# Designing a Two-Helix Binder for a Response Regulator: A Round-by-Round Study

How does a small protein hold on to a surface that is greasy in one place, charged in another and polar in a third? That is the problem posed by this target, a response regulator from Flavobacterium. Response regulators are signalling proteins, typically switched by phosphorylation.

Target sequence: MNKNTIVLVDDDLTINYFHKRLLKIYFDQEFIQTCFNGKQAIDTLLSLNESLDKDDNVTVLLDLNMPVMNGWEFLAEFHSFKTELKFNCSIYIITSSINPEDKKHGVSDFNVSNFFNKPLSKNDVELIFNK

The binder is a minibinder of 94 residues, and its two long helices supply the contacts.

Starting design: SELERLRAELRIVRAEMRRLTAAHKVTMKPFLDEHDELEEEKAKAPEGEKDEIEELEDELEAEAMKAYEVFLKAYQRLQAKEFDLEARIEELEQ

Co-folded model of the target and the binder:
């Protein structure tokens, strides 16, 4: 079984539908979790912290434009608790935005692993997960 | 003023982006509903019949992706206008 947990964070049910189907080519469904805003993503990461450890990897695929808590607000909150997480956590921004300042901001202020355009392609997933 | 004109135009673009997003959700709902029905059918199906249902799901996804790509192109055109207006407003406010 694959030990990499994937957290999809997007309020768009259609994007979650596409990405879950793509990711199931590589991962079992039980390792793919869906959140609809930044708050749910925080709650999910803290819940995973109760059962995962330093040998586990969690990959967050994060949309920026969401209600309740947007992706930037999530990143700011994540920075306040990321050292408390027992597992390795990588964040990739998956966005429909064409604004180049979003990429600069994510890298310079939050050290996200990379940016991809949504919807993700098979090649994007292979790059993210070294397949 | 030019600033007031640009701000009014920005509000119009943003309203159109919201309308487009709302219409996108309406367009996609039948696809998502049909996918859920196929998943229910697959869960009940004998193992040897699941491949046929998965083929139907693949066909449904391809149609849903075509509809999504139409939305995405329109949305990105509006984003380009939004970005241009924001930059012009910022320049005048300096």
């Amino acid at each position: 079984m694959n030990k990499n947990t994937i957290v999809l964070v997007d309020d768009d049910l259609t994007i979650n539908y596409f990405h879950k189907r793509l990711l199931k080519i590589y991962f079992d469904q039980e390792f793919i979790q869906t959140c609809f805003n930044g708050k749910q993503a925080i709650d999910t990461l803290l819940s995973l912290n109760e059962s995962l450890d330093k040998d586990d990897n969690v990959t967050v695929l994060l949309d920026l434009n969401m209600p309740v808590m947007n992706g930037w607000e999530f990143l700011a909150e994540f920075h306040s608790f990321k050292t408390e997480l027992k597992f390795n956590c990588s964040i990739y921004i998956i966005t429909s935005s064409i604004n180049p300042e979003d990429k600069k901001h994510g890298v310079s202020d939050f050290n996200v692993s990379n940016f991809f355009n949504k919807p993700l392609s098979k090649n994007d997933v292979e790059l993210i997960f070294n397949k | 003023s030019e600033l007031e004109r640009l701000r009014a135009e920005l509000r119009i673009v943003r309203a159109e982006m919201r309308r487009l997003t709302a219409a996108h959700k309406v367009t996609m709902k039948p696809f998502l509903d049909e996918h859920d029905e196929l998943e229910e059918e697959k869960a009940k199906a004998p193992e040897g019949e699941k491949d046929e249902i998965e083929e139907l799901e693949d066909e449904l996804e391809a149609e849903a992706m075509k509809a999504y790509e139409v939305f995405l192109k329109a949305y990105q055109r509006l984003q380009a206008k939004e970005f241009d207006l924001e930059a012009r407003i910022e320049e005048l406010e300096q």

On the target, Leu13, Ile15, Tyr17 and Phe18 offer nonpolar and aromatic surface, with Thr14 among them. Arg21 adds a positive charge nearby. Loops contribute Ser96, Ser97, Ile98 and Asn99, along with Pro119. In the starting design, binder helix 1 covers Leu13, Thr14 and Tyr17, while helix 2 meets Phe18, Arg21 and the loops.

Every structure and outcome below is computed, not measured, so experiments could tell a different story. Each round tests one or two mutations on the best design so far.

## Round 1: Met28 to Thr, Ala64 to Asp

What happens when Met28 on binder helix 1 becomes Thr while Ala64 on helix 2 becomes Asp?

Prediction: a large predicted loss, so the starting design stays the best so far. Before the change, Met28 rests against target Thr14 and Ala64 against target Phe18. Afterwards the model cannot place the binder with confidence, and neither new contact can be read. Asp brings a charge to an aromatic neighbor, which probably hurts, but the pair doesn't show which mutation matters more.

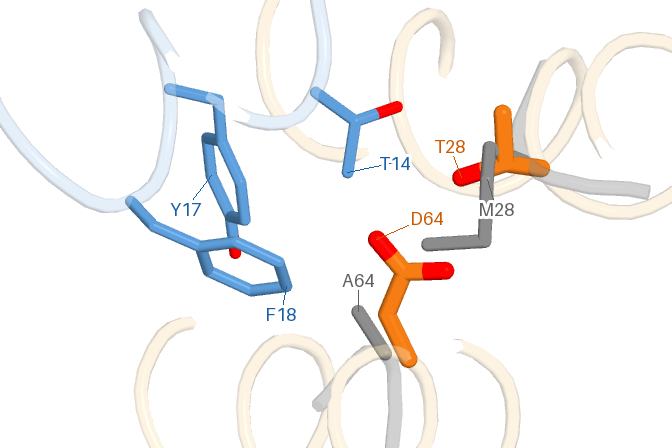
Close-up of Met28 to Thr and Ala64 to Asp laid onto the earlier design's pose, with the old side chains in gray, the new ones in orange and target residues Thr14, Tyr17 and Phe18 in blue. Throughout, dashed lines are the polar contacts of just the one model drawn; some don't hold up in repeat predictions, and the text doesn't count them.

## Round 2: Met28 to Lys

What if Met28 alone changes, this time to Lys?

Prediction: this mutation is computed to be strongly unfavorable, and it is not carried forward. Met28 has been packing against target Thr14; with Lys, the model no longer settles on a reliable arrangement. A likely reason is that Lys puts a positive charge where an uncharged, nonpolar side chain had been.

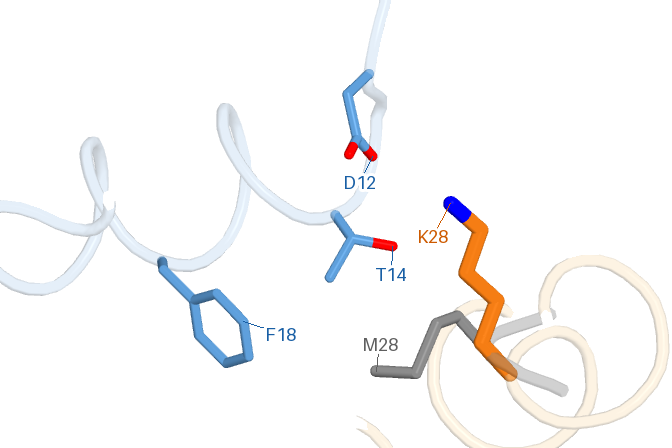
Close-up of Met28 to Lys laid onto the earlier design's pose, with target residues Asp12, Thr14 and Phe18.

## Round 3: Leu32 to Arg, Glu61 to Ser

Leu32 lies one turn beyond Met28 on helix 1, and Glu61 is on helix 2. How does the binder fare with Arg and Ser in their places?

Prediction: it comes out far behind, and the best design so far is unchanged. Leu32 had covered target Leu13 and Tyr17. Glu61 had touched Tyr17, Phe18 and Arg21, and formed a salt bridge with Arg21. No dependable binding pose remains. Ser has no charge with which to keep that salt bridge, and Arg is a charged replacement for a nonpolar residue. Either change could be costly; their shares are unknown.

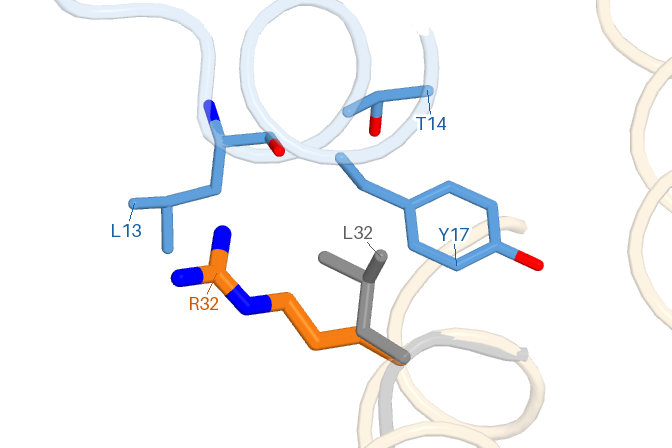
Close-up of Leu32 to Arg laid onto the earlier design's pose, with target residues Leu13, Thr14 and Tyr17.

## Round 4: Leu60 to Phe, Ala64 to Glu

Both positions are on helix 2, one turn apart. What follows from a larger Leu60 replacement, Phe, together with Glu at Ala64?

Prediction: another large predicted loss, and neither mutation is kept. Leu60 had only a marginal contact with target Tyr17, whereas Ala64 sat firmly against Phe18. The model loses confidence in how the pair docks. Both new side chains are bigger than the old ones, and Glu is also charged, so crowding or charge may contribute. The round cannot separate them.

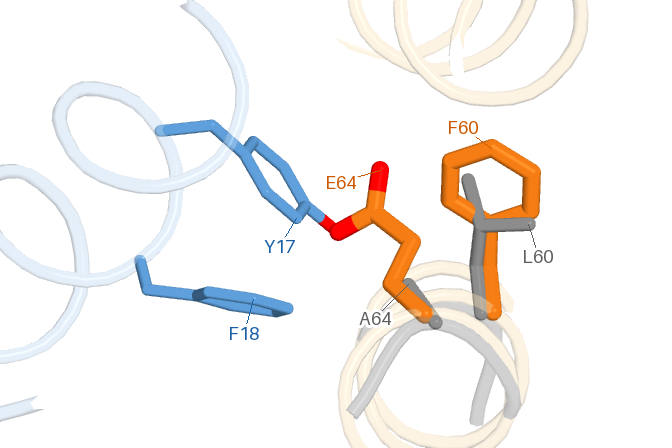
Close-up of Leu60 to Phe and Ala64 to Glu laid onto the earlier design's pose, with target residues Tyr17 and Phe18.

## Round 5: Met28 to Arg

Does Arg suit position 28 on helix 1?

Prediction: it is computed to be highly unfavorable, leaving the best design so far as it was. The original Met28 contact with target Thr14 gives way to a model with no trustworthy placement. As with Lys, a positive charge replaces a nonpolar side chain, and that is the simplest inference for the loss.

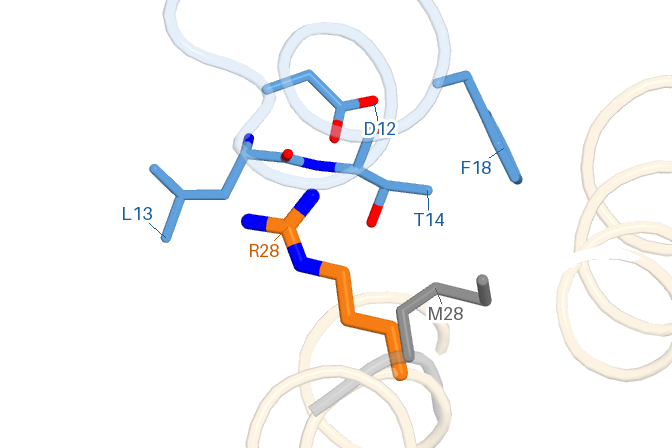
Close-up of Met28 to Arg laid onto the earlier design's pose, with target residues Asp12, Leu13, Thr14 and Phe18.

## Round 6: Gln76 to Ser

Farther along helix 2, Gln76 becomes Ser. Both are polar, so does the swap matter?

Prediction: it matters a great deal, with the variant falling far behind, and Gln76 stays. Gln76 had packed against target Ile98 in the loop region. With Ser, the predicted complex is too uncertain to assign a contact. Ser is much shorter, so lost reach is a plausible cause.

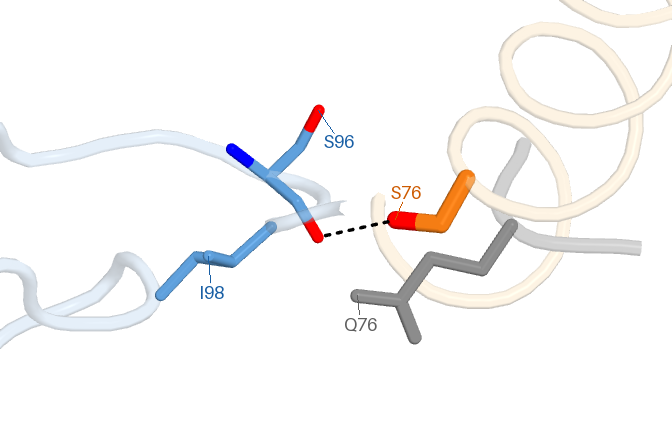
Close-up of Gln76 to Ser, with target residues Ser96 and Ile98.

## Round 7: Lys25 to Met, Leu72 to Asn

Lys25 is on helix 1 and Leu72 on helix 2. What is the effect of replacing them with Met and Asn?

Prediction: a large predicted loss, so both original residues remain. Their contacts had been slight: Lys25 with target Asp11, and Leu72 with Ser96, Lys118 and Pro119. Even so, the altered binder has no confidently modelled position. Met gives up a charge that could attract Asp11, and Asn is more polar than Leu, but such weak contacts do not fully explain so large a drop.

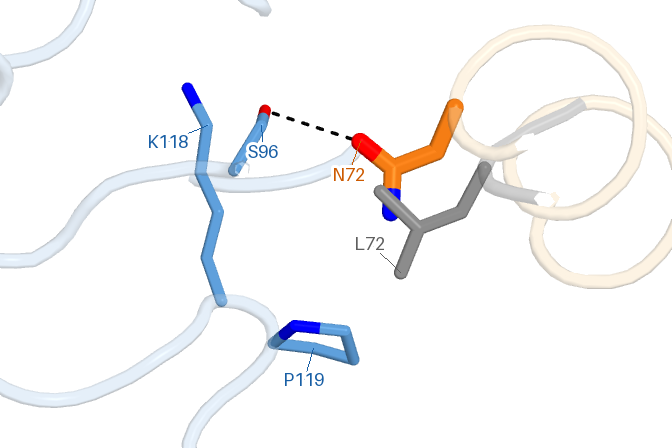
Close-up of Leu72 to Asn, with target residues Ser96, Lys118 and Pro119.

## Round 8: Phe83 to Met

Phe83 sits toward the far end of the helix 2 contact surface. Can Met, also nonpolar, stand in for it?

Prediction: the mutation comes out far behind, and Phe83 is retained. Phe83 had packed on target Asn99, a contact that cannot be confirmed once Met is present because the pose becomes unreliable. Both residues are nonpolar, so the loss of the aromatic ring is a reasonable suspect.

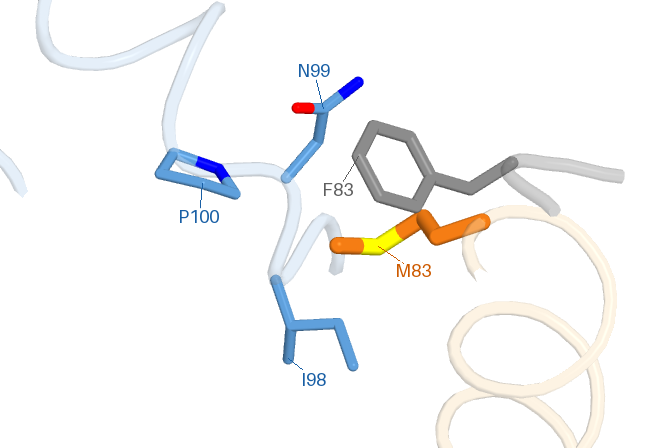
Close-up of Phe83 to Met, with target residues Ile98, Asn99 and Pro100.

## Round 9: His35 to Val

On helix 1, does exchanging His35 for the smaller, nonpolar Val change the result?

Prediction: hardly at all; the mutation is computed to be neutral and is not carried forward. His35 had touched target Tyr17 and Arg21, while Val35 touches only Tyr17. Elsewhere, Leu32 loses its packing on Tyr17 and Glu61 its packing on Arg21, but the side chain of Gln79 gains a hydrogen bond to the backbone of target Ile98. These gains and losses may roughly cancel.

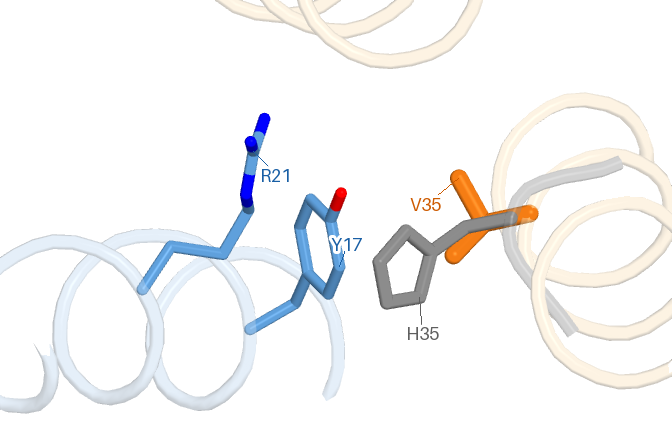
Close-up of His35 to Val, with target residues Tyr17 and Arg21.

## Round 10: Gln79 to Leu, Glu90 to Lys

Gln79 and Glu90 are both on helix 2. How does the binder respond when they become Leu and Lys?

Prediction: this pair comes out ahead, and both mutations enter the best design so far. Gln79 had only grazed Ser96, Ser97 and Ile98 on the target; Leu79 packs on Ser96, joined there by Leu72 and Tyr75. Gln76 loses its packing on Ile98. Position 90 has no steady target contact before or after. The new contacts around Leu79 offer a plausible reason for the gain, but a contribution from Lys90 cannot be excluded.

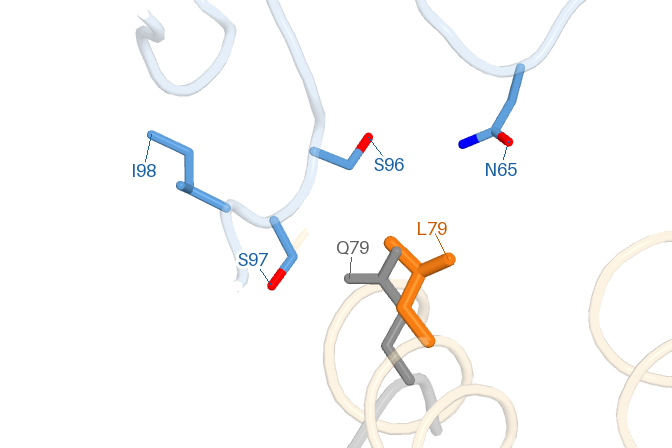
Close-up of Gln79 to Leu, with target residues Asn65, Ser96, Ser97 and Ile98.

## Round 11: Phe83 to Leu

In the updated design, what does Leu do at position 83?

Prediction: it is computed to be strongly unfavorable, so Phe83 stays. Here Phe83 packs on target Asn99 and Glu101, and with Leu the model again has no secure docking arrangement. Leu keeps the nonpolar character but lacks the ring, as Met did, which fits the idea that aromaticity matters here.

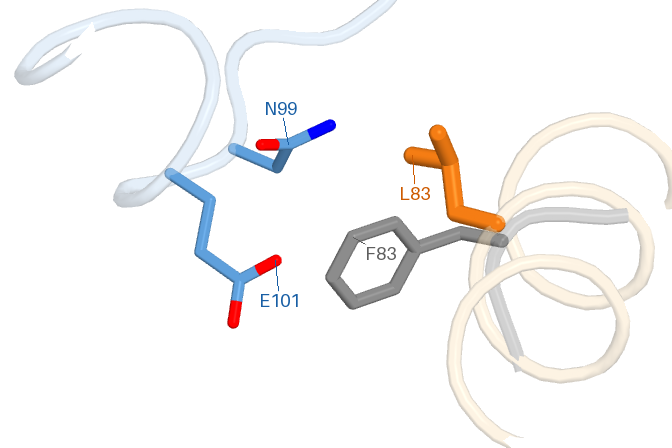
Close-up of Phe83 to Leu laid onto the earlier design's pose, with target residues Asn99 and Glu101.

## Round 12: Leu79 to Tyr

Would a larger, aromatic side chain improve on the new Leu79?

Prediction: no, there is a clear predicted loss, though a smaller one than in most rounds that fell behind. Leu79 remains in the best design so far. The contact shifts from target Ser96 to neighboring Ser97. Tyr is bulkier than Leu, and that size may account for the move.

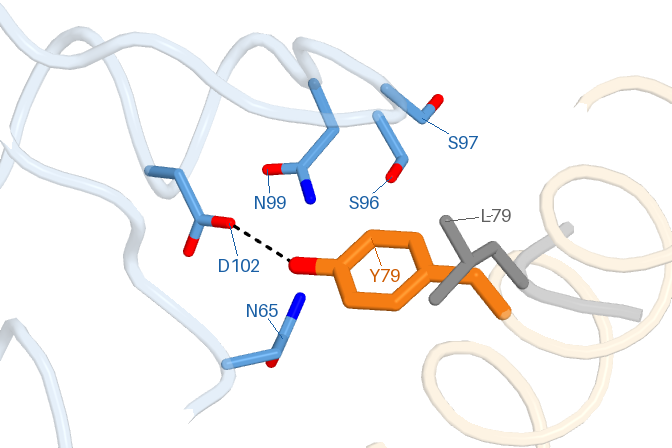
Close-up of Leu79 to Tyr, with target residues Asn65, Ser96, Ser97, Asn99 and Asp102.

## Round 13: Leu32 to Tyr, Ala64 to Lys

Leu32 on helix 1 becomes Tyr, and Ala64 on helix 2 becomes Lys. What is the combined effect?

Prediction: a large predicted loss, with nothing carried forward. Leu32 had packed on target Leu13 and Tyr17, and Ala64 on Phe18. The new pair leaves the model unsure where the binder sits. Both replacements are larger and more polar than the originals, a shared feature that may matter, though neither is tested alone.

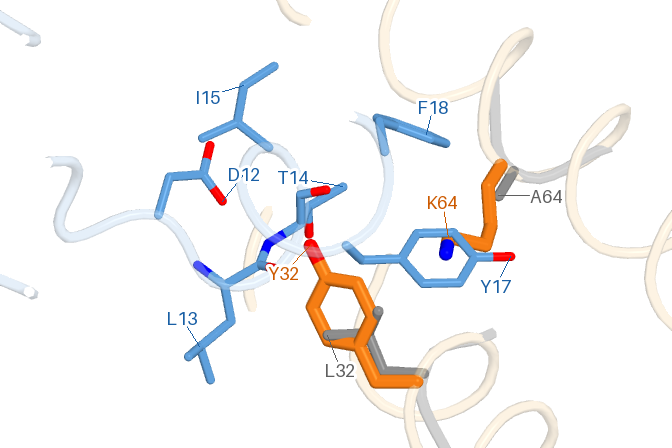
Close-up of Leu32 to Tyr and Ala64 to Lys laid onto the earlier design's pose, with target residues Asp12, Leu13, Thr14, Ile15, Tyr17 and Phe18.

## Round 14: Ala64 to Leu, Phe83 to His

What if position 64 stays nonpolar but grows to Leu, while Phe83 becomes His?

Prediction: the pair comes out far behind, and the best design so far holds. This time contacts can be read. Leu64 still packs on target Phe18, and His83 forms a hydrogen bond to Asn99 in place of Phe83's packing on Asn99 and Glu101. Lys25 gains a salt bridge with Asp11, and His35 and Glu61 gain hydrogen bonds to Tyr17. Against that, Glu57 and Asp58 lose their salt bridges with Arg21, and His24 loses Thr14. Losing those charge pairs may outweigh the gains, but the cause cannot be pinned to one mutation.

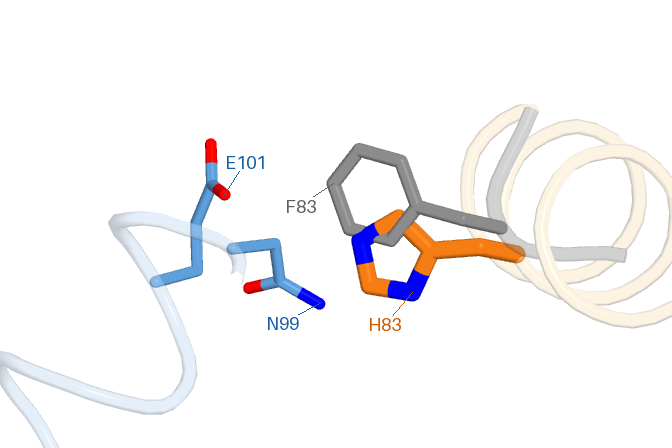
Close-up of Phe83 to His, with target residues Asn99 and Glu101.

## Round 15: Met65 to Arg

Met65 neighbors Ala64 on helix 2. What does a long, positively charged Arg do there?

Prediction: it is computed to be favorable, and Arg65 joins the best design so far. Met65 had packed on target Phe18 and Pro119; Arg65 keeps Phe18 only, and His24 also loses its contact with Thr14. Arg is long enough to cover an aromatic residue, which may explain why it is tolerated. The listed contacts shrink, however, so they do not explain the gain.

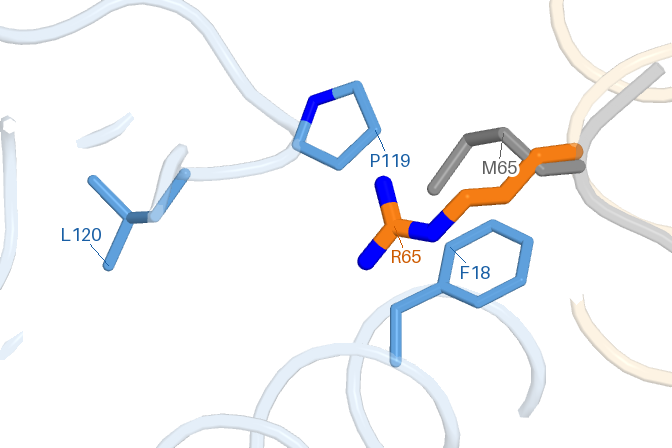
Close-up of Met65 to Arg, with target residues Phe18, Pro119 and Leu120.

## Round 16: Met28 to Tyr, Asp58 to Glu

Finally for position 28, an aromatic residue: how does Tyr perform when Asp58 on helix 2 also becomes Glu?

Prediction: a large predicted loss, and neither mutation is kept. Met28 had packed on target Thr14, and Asp58 had formed a salt bridge with Arg21. Neither interaction can be traced in the uncertain model that results. Glu preserves the negative charge, so charge alone does not explain the drop. Tyr's bulk is one possibility, but the pair leaves this open.

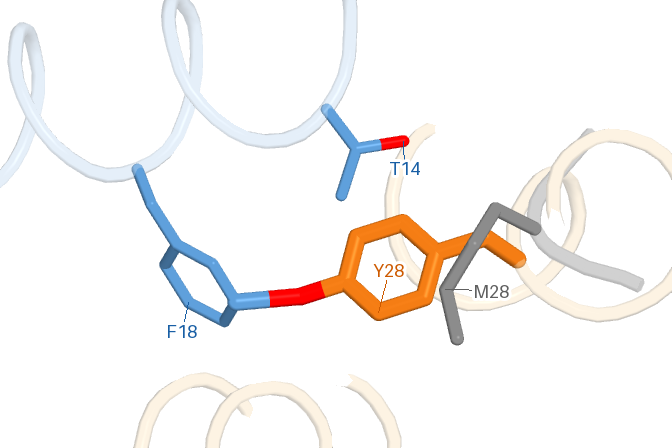
Close-up of Met28 to Tyr, with target residues Thr14 and Phe18.

## The best design overall

The best design overall is the one reached with Met65 to Arg, which also carries Gln79 to Leu and Glu90 to Lys. It is predicted to be better than the starting design, and its interface is modelled with confidence.

Final design: SELERLRAELRIVRAEMRRLTAAHKVTMKPFLDEHDELEEEKAKAPEGEKDEIEELEDELEAEARKAYEVFLKAYQRLLAKEFDLEARIKELEQ

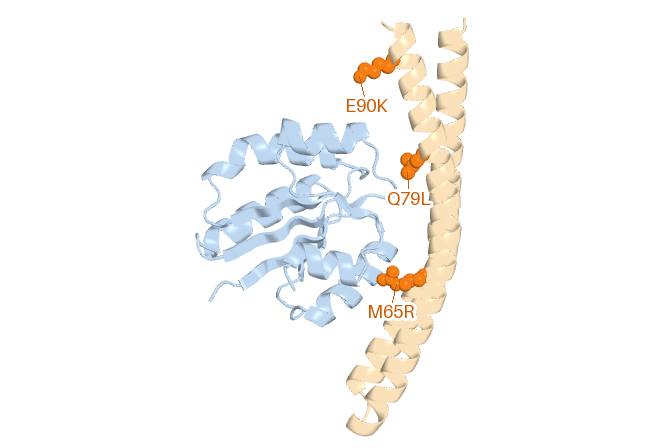
The whole final complex, with the target in pale blue, the binder in pale orange and the side chains that differ from the start as orange spheres.

## What this target wants from a binder

On helix 1, the predictions favor Met at position 28, facing target Thr14. Lys and Arg each fail there alone, so a positive charge is best avoided; Thr and Tyr also fall behind, but only in pairs. Leu32 supplies nonpolar contact to Leu13 and Tyr17, and its polar or charged replacements fare poorly, again only in pairs. Position 35 is more forgiving, since His and Val come out about equal.

On helix 2, Glu57, Asp58 and Glu61 offer negative charges to Arg21, and keeping them is the sensible choice, though none is tested alone. Ala64 fits against Phe18, and every larger replacement, charged or not, belongs to a losing pair. Next to it, Arg65 is favored over Met, so a positive charge is not unwelcome everywhere near Phe18. Tyr68, never mutated, spans Thr14, Ile15, Phe18 and Pro119.

Toward the loops, the predictions favor a long Gln at position 76, whose side chain hydrogen-bonds to the backbone of Ser96 in the final model. Leu79 packs on Ser96 beside Leu72 and Tyr75, and is preferred to Tyr; its advantage over Gln was seen only alongside Lys90. Phe83 should stay aromatic and nonpolar near Asn99: Met and Leu each lose heavily alone, and His does so in a pair.